Designing a minibinder against a luxR-type helix-turn-helix protein

The site on this HTH luxR-type domain-containing protein from Nitrososphaerota posed a problem of mixed chemistry. Aromatic and aliphatic side chains shared a helical surface with polar and charged ones, beside a polar loop. A binder had to cover greasy patches without stripping water from charges it could not pair.

Target sequence: MNDVEFLNQLLMLNPALRFSGLVEKSGHLNASVIREGISEHLKGRNPEISYSQSAYIVDLRKIFENELGTLNSVIYIYDKVIMFSIPIRNHIVVISADRNIEIDTVFKQVQSFIKNSEAELDFELGVKSISQEKRESVRNLYDSGISEEMIAEQVDLNLATIKSLIKTITTNSK

Starting minibinder, 73 residues: SDPIAHIIQLALLSGDDEALEVAEEFAEETEGMSDEEIEAYGEEQLEAAEEAGNQIAAILFKHFLYYQRYRRQ

Predicted starting complex, target first:
């Protein structure tokens, strides 16, 4: 399941979910999905500012994990919207929802899905982060008829990663 | 946005007076520096904060560097 598929399935957990996104620890938005027919509340540069602040706040709150246990989420409650910032291994899942939700119920649905999806998502994000240079090397070797095992050895990536990259190449060629 | 304004904003958001003092000193020391020099000095400050065990200052400089590197692209 790639990042966009993950974000789409996340929105389908509950009709009150408006937006889902993957924010890097730097605060940069990696990918996002907005529910059809929904317009964003934040305008101009404000979405970027919000993502940067979310990443910073998560890091600040993590200072207390020694005493409070693992930070599961930061939740912002506005008159118009509820926003969740849920840290995962290498990203923050950002979700906005209609104000009129039962927060605990929706959070549990979202957290359960994220937890069940995290391993596959982390793999896909790792594949996506591979440099253009390595991607081109894999493409050239594949086009030359080199086996997947040999490609993996030559570019120093595991076989699962090579299979995933080649699947992308093969899909785009068709 | 101005790098100076950004590091001050990060320090104010931290709620730590010591972090604000550090940010203000950083702003003074980097006056007139190039973007590359500011980034290099910020990396030095991050390392110093990590070595000193100053968690809030380390987070401050880490996020300042994320901002600085992103805007230079």
């Amino acid at each position: 399941m790639n990042d966009v598929e993950f974000l789409n399935q996340l929105l389908m957990l509950n009709p009150a979910l408006r937006f889902s996104g993957l924010v890097e620890k730097s605060g940069h938005l990696n990918a996002s999905v907005i529910r059809e027919g929904i317009s964003e509340h934040l305008k101009g540069r404000n979405p970027e500012i919000s993502y940067s602040q979310s990443a910073y706040i998560v890091d600040l709150r993590k200072i207390f994990e020694n005493e409070l246990g693992t930070l599961n989420s930061v939740i912002y409650i506005y008159d118009k919207v509820i926003m969740f910032s849920i840290p995962i291994r290498n990203h923050i899942v950002v979700i906005s929802a209609d104000r009129n939700i039962e927060i605990d119920t929706v959070f549990k649905q979202v957290q359960s899905f994220i937890k069940n999806s995290e391993a596959e998502l982390d793999f896909e994000l790792g594949v996506k982060s591979i440099s253009q240079e390595k991607r081109e090397s894999v493409r050239n070797l594949y086009d030359s008829g080199i086996s997947e095992e040999m490609i993996a050895e030559q570019v120093d990536l595991n076989l699962a990663t090579i299979k995933s990259l080649i699947k992308t190449i093969t899909t785009n060629s068709k | 946005s101005d790098p100076i304004a950004h590091i001050i904003q990060l320090a104010l958001l931290s709620g730590d007076d010591e972090a604000l003092e550090v940010a203000e000193e950083f702003a003074e020391e980097t006056e007139g520096m190039s973007d590359e020099e500011i980034e290099a000095y910020g990396e030095e400050q991050l390392e110093a904060a990590e070595e000193a065990g100053n968690q809030i200052a380390a987070i401050l400089f880490k996020h300042f560097l994320y901002y600085q590197r992103y805007r230079r692209q």

Nothing was measured in a lab: every structure and every effect was a computed prediction.

The starting binder used helices 1 and 4. From helix 1, Leu10 and Leu13 lay against target Tyr56, with Leu10 also making a backbone hydrogen bond to it. From helix 4, Gln55 met target Ile63, while Ile59 covered target Tyr56, Asp59, Leu60 and Ile63. Binder His63 rested on target Ala55 and Tyr56 and hydrogen-bonded to target Asp59, which also formed a salt bridge with binder Lys62. Binder Tyr66 and Tyr70 reached the target loop at Ser26 and His28, respectively. Each design was made from, and compared with, the best so far, called the incumbent.

I8Y+Y66R was predicted to render the binder less potent at binding than the starting sequence. Ile8, on binder helix 1, had no steady target contact, whereas Tyr66 had leaned on target Ser26. The variant could not be placed reliably. Arginine may have been unwelcome near target Lys25, or the new tyrosine may have disturbed the binder's fold. The start remained the incumbent.

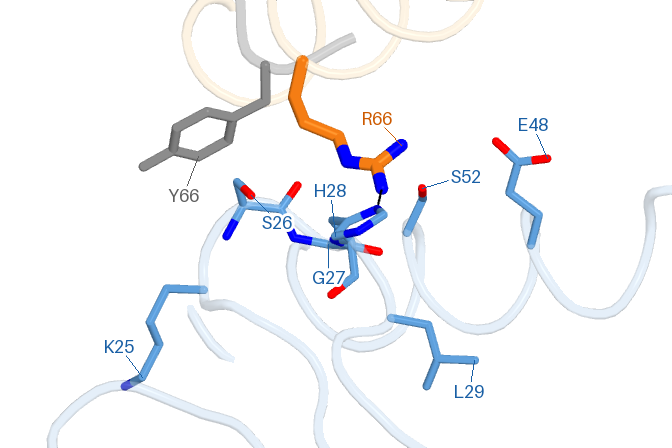
Y66R is shown with the old side chain in gray, the new one in orange, and target residues including Lys25, Ser26 and His28 in blue. Each close-up shows one of several predicted models, with close polar atoms joined by dashes; the description keeps to bonds found in a majority of the models.

With L13S+Y66D, predicted affinity increased. Binder Ser13 met target Gln53 instead of Tyr56, and Asp66 kept the contact with target Ser26. Binder Leu10 lost its backbone hydrogen bond but gained target Gln53, binder Leu60 gained target Tyr56, and binder Tyr67 gained target Glu48. Smaller side chains may have let the helices settle differently, and aspartate may have suited the lysine-bearing loop, but neither change was tested alone. This became the incumbent.

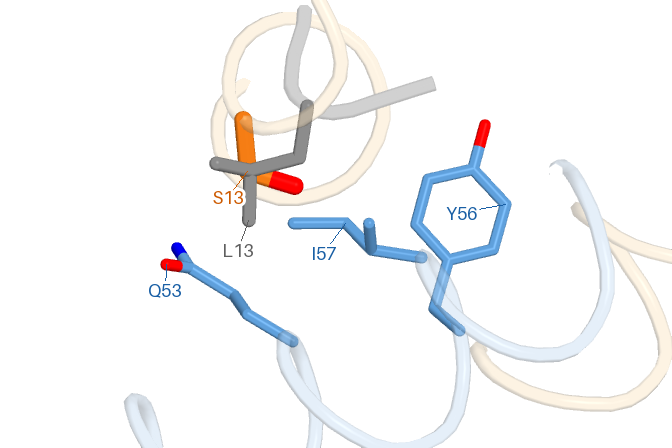
L13S is shown near target Gln53, Tyr56 and Ile57, with the old binder laid onto the new pose.

When S14T was introduced, modelled binding declined sharply. Ser14, on binder helix 1, had only grazed target Tyr56 and Leu60, and threonine pressed against both. More contact was therefore no guarantee of improvement. The extra methyl group probably crowded a spot where the two proteins needed to approach closely.

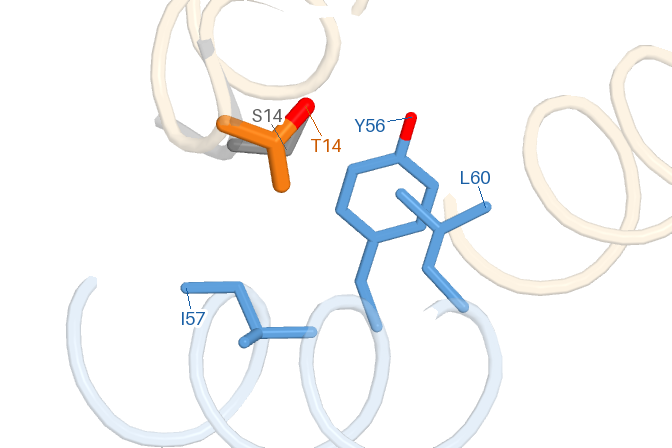
S14T is shown beside target Tyr56, Ile57 and Leu60.

The sequence containing L10M+L60I+Y67L was predicted to bind far more loosely. Binder Leu10 and Leu60 had both contacted target Tyr56, from helices 1 and 4, while Tyr67 had lain against target Glu48 and Ser52. No dependable pose emerged. All the replacements were hydrophobic, which suggested that shape mattered as well as greasiness, although the blame could not be divided.

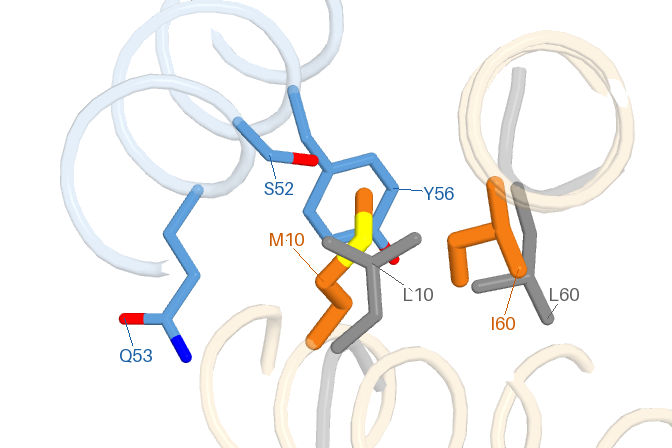
L10M+L60I is shown near target Ser52, Gln53 and Tyr56, with the variant laid onto the earlier pose.

S14G rendered the binder more potent at binding in the prediction. Binder Gly14 lightly brushed target Ile57 as well as Tyr56 and Leu60, while binder Ile59 lost its packing against target Leu60. Those contacts alone did not explain the gain. Taken with threonine, however, glycine suggested that the less bulk this position carried, the better. Gly14 joined Ser13 and Asp66 in the incumbent.

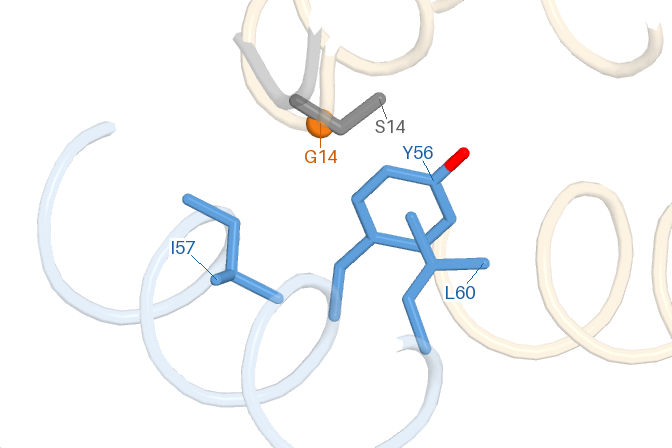
S14G is shown beside target Tyr56, Ile57 and Leu60.

With I56S+Y67M, both on binder helix 4, expected affinity decreased greatly. Ile56 had skimmed target Leu60 and Ile63, and Tyr67 had spread over target Glu48, Ile49 and Ser52. The new complex was too uncertain to read. This was another setback involving loss of binder Tyr67, hinting that its broad ring was useful, but other changes accompanied it both times.

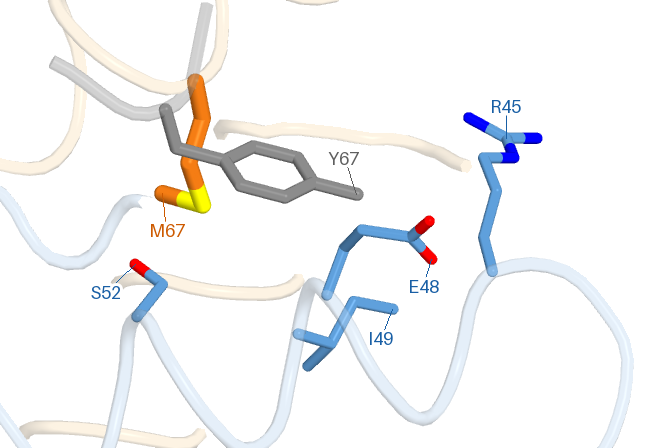
Y67M is overlaid on the earlier pose near target Arg45, Glu48, Ile49 and Ser52.

When S13T+K62D entered the incumbent, computed binding declined steeply. Binder Ser13 had sat against target Gln53. Binder Lys62 by then only grazed target Lys25, so loss of its original salt bridge was not the explanation. With no trustworthy pose, crowding by the branched threonine and repulsion between the new aspartate and target Asp59 both remained conjectures.

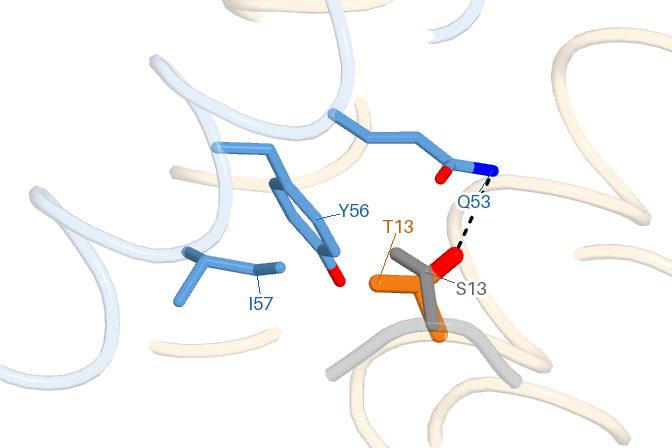
S13T is shown near target Gln53, Tyr56 and Ile57.

The sequence containing L10W was modelled as binding much more loosely. Leu10 had fitted against target Gln53 and Tyr56 from binder helix 1, and the tryptophan variant found no convincing placement. The indole was probably too large for a space that suited leucine.

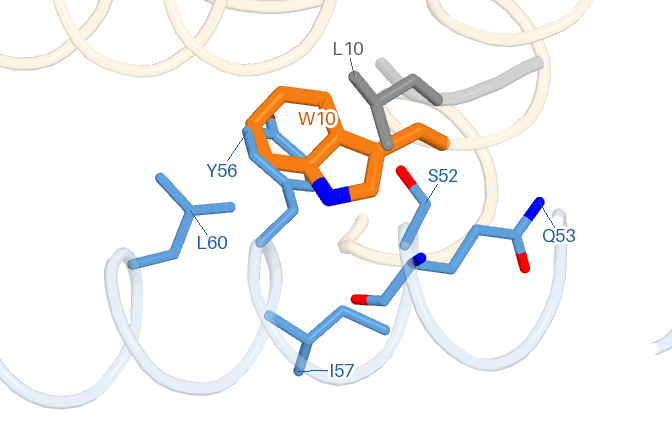
L10W is overlaid on the earlier pose among target residues including Gln53, Tyr56 and Ile57.

Q9L was predicted to leave the binder less potent at binding than the incumbent. Gln9, at the interface edge on binder helix 1, had brushed target Ile49 and Gln53, and leucine kept only the faint contact with Gln53. The change apparently gave up a well-hydrated amide without burying the hydrocarbon that replaced it.

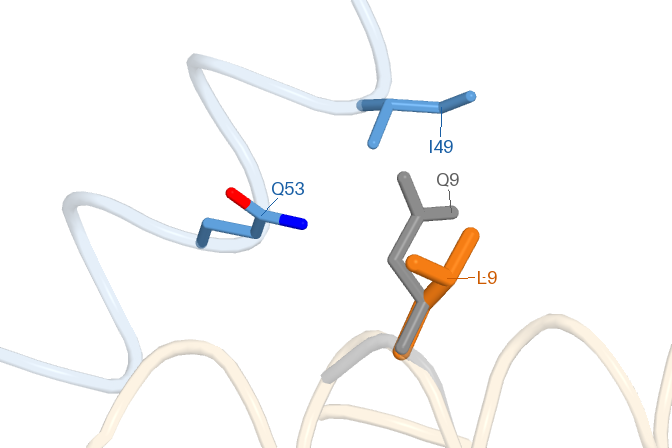
Q9L is shown near target Ile49 and Gln53.

In the case of H63P, computed affinity fell a long way. Binder His63 had combined packing against target Ala55 and Tyr56 with a hydrogen bond to target Asp59, and the variant had no reliable bound arrangement. Proline could not donate that bond and, lacking a backbone NH, probably disrupted helix 4 too.

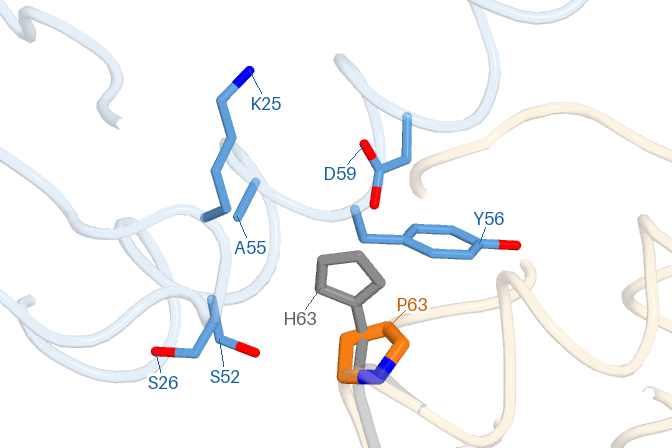
H63P is overlaid on the earlier pose near target residues including Ala55, Tyr56 and Asp59.

When L60E was introduced, predicted binding declined severely. Leu60 on binder helix 4 had offered a nonpolar surface to target Tyr56. Glutamate's contacts could not be established, but a carboxylate there would probably have lost water without finding a compensating partner.

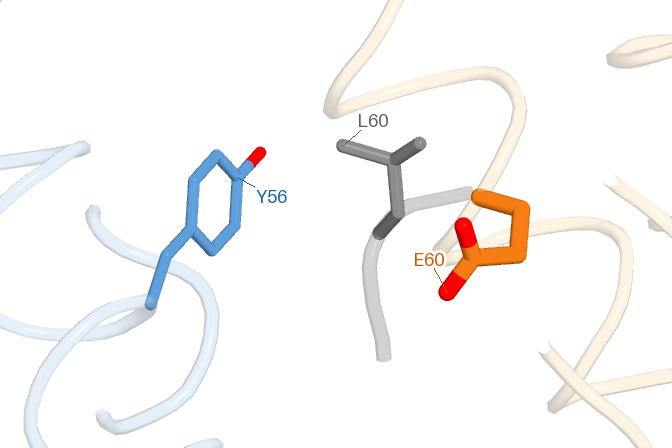
L60E is shown beside target Tyr56.

The sequence containing A11M+S13K+R71E was expected to bind far more loosely. On binder helix 1, Ala11 had just reached target Tyr56 and Ser13 had met target Gln53. On helix 4, Arg71 had sat near the like charge of target Arg45. Reversing that charge looked helpful on paper, but no credible pose resulted. The longer side chains on helix 1 may have overwhelmed any benefit.

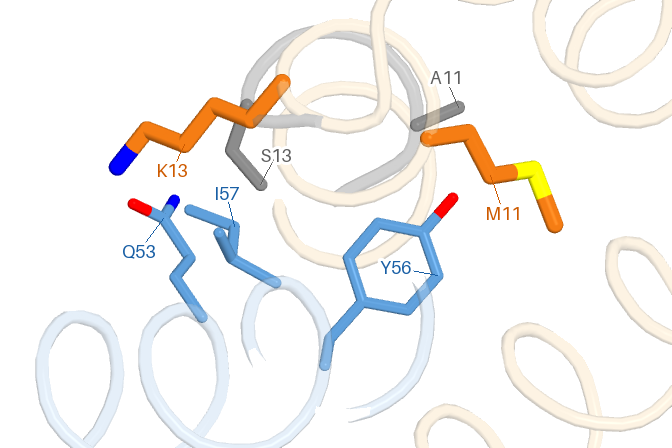
A11M+S13K is overlaid on the earlier pose near target Gln53, Tyr56 and Ile57.

I59H rendered the binder far less potent at binding in the model. Ile59 on binder helix 4 had spanned target Tyr56, Asp59 and Ile63, and the variant's placement was unresolved. A flat, polar imidazole was presumably a poor substitute for branched hydrocarbon on this largely hydrophobic patch.

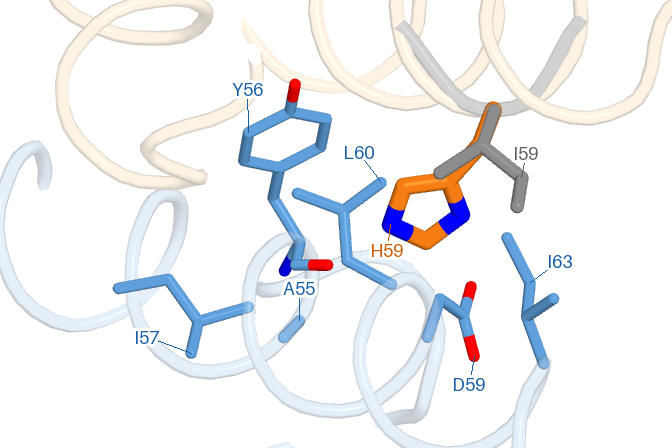
I59H is overlaid on the earlier pose near target residues including Tyr56, Asp59, Leu60 and Ile63.

With D2E+H6F+L12K, all on binder helix 1, predicted affinity increased. His6 had scarcely reached target Ser52, whereas Phe6 settled against target Ile49 and Ser52. Glu2 lost the salt bridge that Asp2 had made with target Arg45, and position 12 had no steady contact before or after. Elsewhere, binder Ile59 regained target Leu60 and binder Tyr67 lost target Ser52. The phenyl ring covering an isoleucine was a plausible source of the gain, but it was never isolated. All three changes were carried forward.

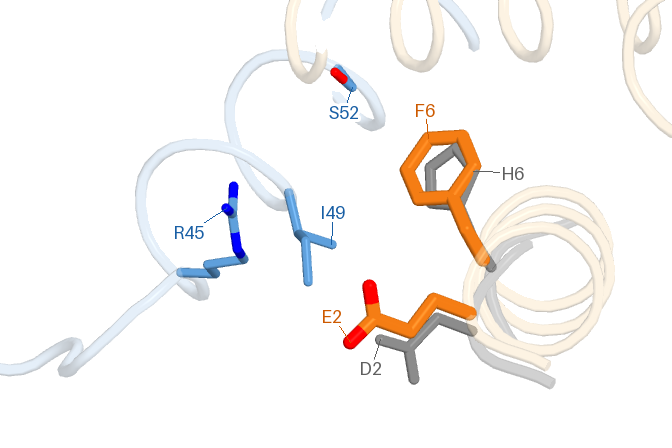
D2E+H6F is shown near target Arg45, Ile49 and Ser52.

When Q9F+A11R+H63L was introduced into that incumbent, modelled binding declined drastically. Binder Gln9 had made glancing contact with target Ile49 and Gln53, as had binder Ala11 with target Tyr56. No clear pose remained. Leucine could not replace the hydrogen bond from binder His63 to target Asp59, though the added bulk and charge on helix 1 could equally have been responsible.

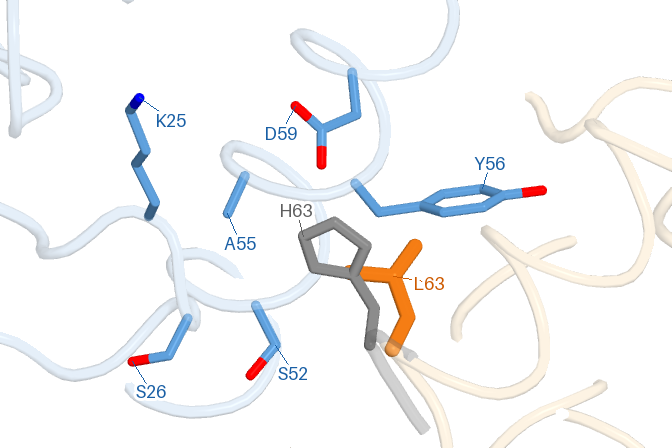
H63L is overlaid on the earlier pose near target residues including Ala55, Tyr56 and Asp59.

The best design overall carried D2E+H6F+L12K+L13S+S14G+Y66D. Its predicted binding was far better than that of the start, and its interface was modelled with confidence.

Final sequence: SEPIAFIIQLAKSGGDDEALEVAEEFAEETEGMSDEEIEAYGEEQLEAAEEAGNQIAAILFKHFLDYQRYRRQ

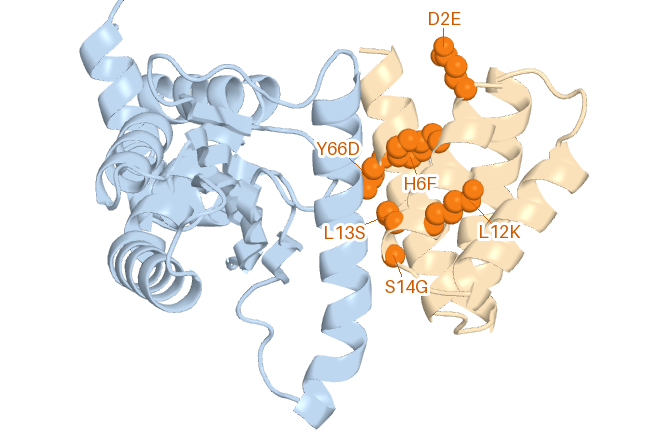
The whole final complex is shown with the target in pale blue, the binder in pale orange, and side chains that differ from the start as orange spheres.

The predictions favored a binder that surrounded target Tyr56 with aliphatic side chains at Leu10, Ile59 and Leu60, plus His63 to pack there and hydrogen-bond to target Asp59. Nearby they favored little bulk, most clearly glycine at binder position 14 and, less certainly, Ser13 and Ala11. Around the edge, the preferred design placed binder Phe6 on target Ile49 and Ser52, binder Asp66 on target Ser26, and binder Tyr67 and Tyr70 on target Glu48, with Tyr70 hydrogen-bonding to it and also contacting target His28. None of those edge residues was tested alone. The things to avoid on the binder were extra bulk at positions 10 and 14, polar or charged replacements at 59 and 60, proline at 63, and a greasy side chain with little to cover at 9.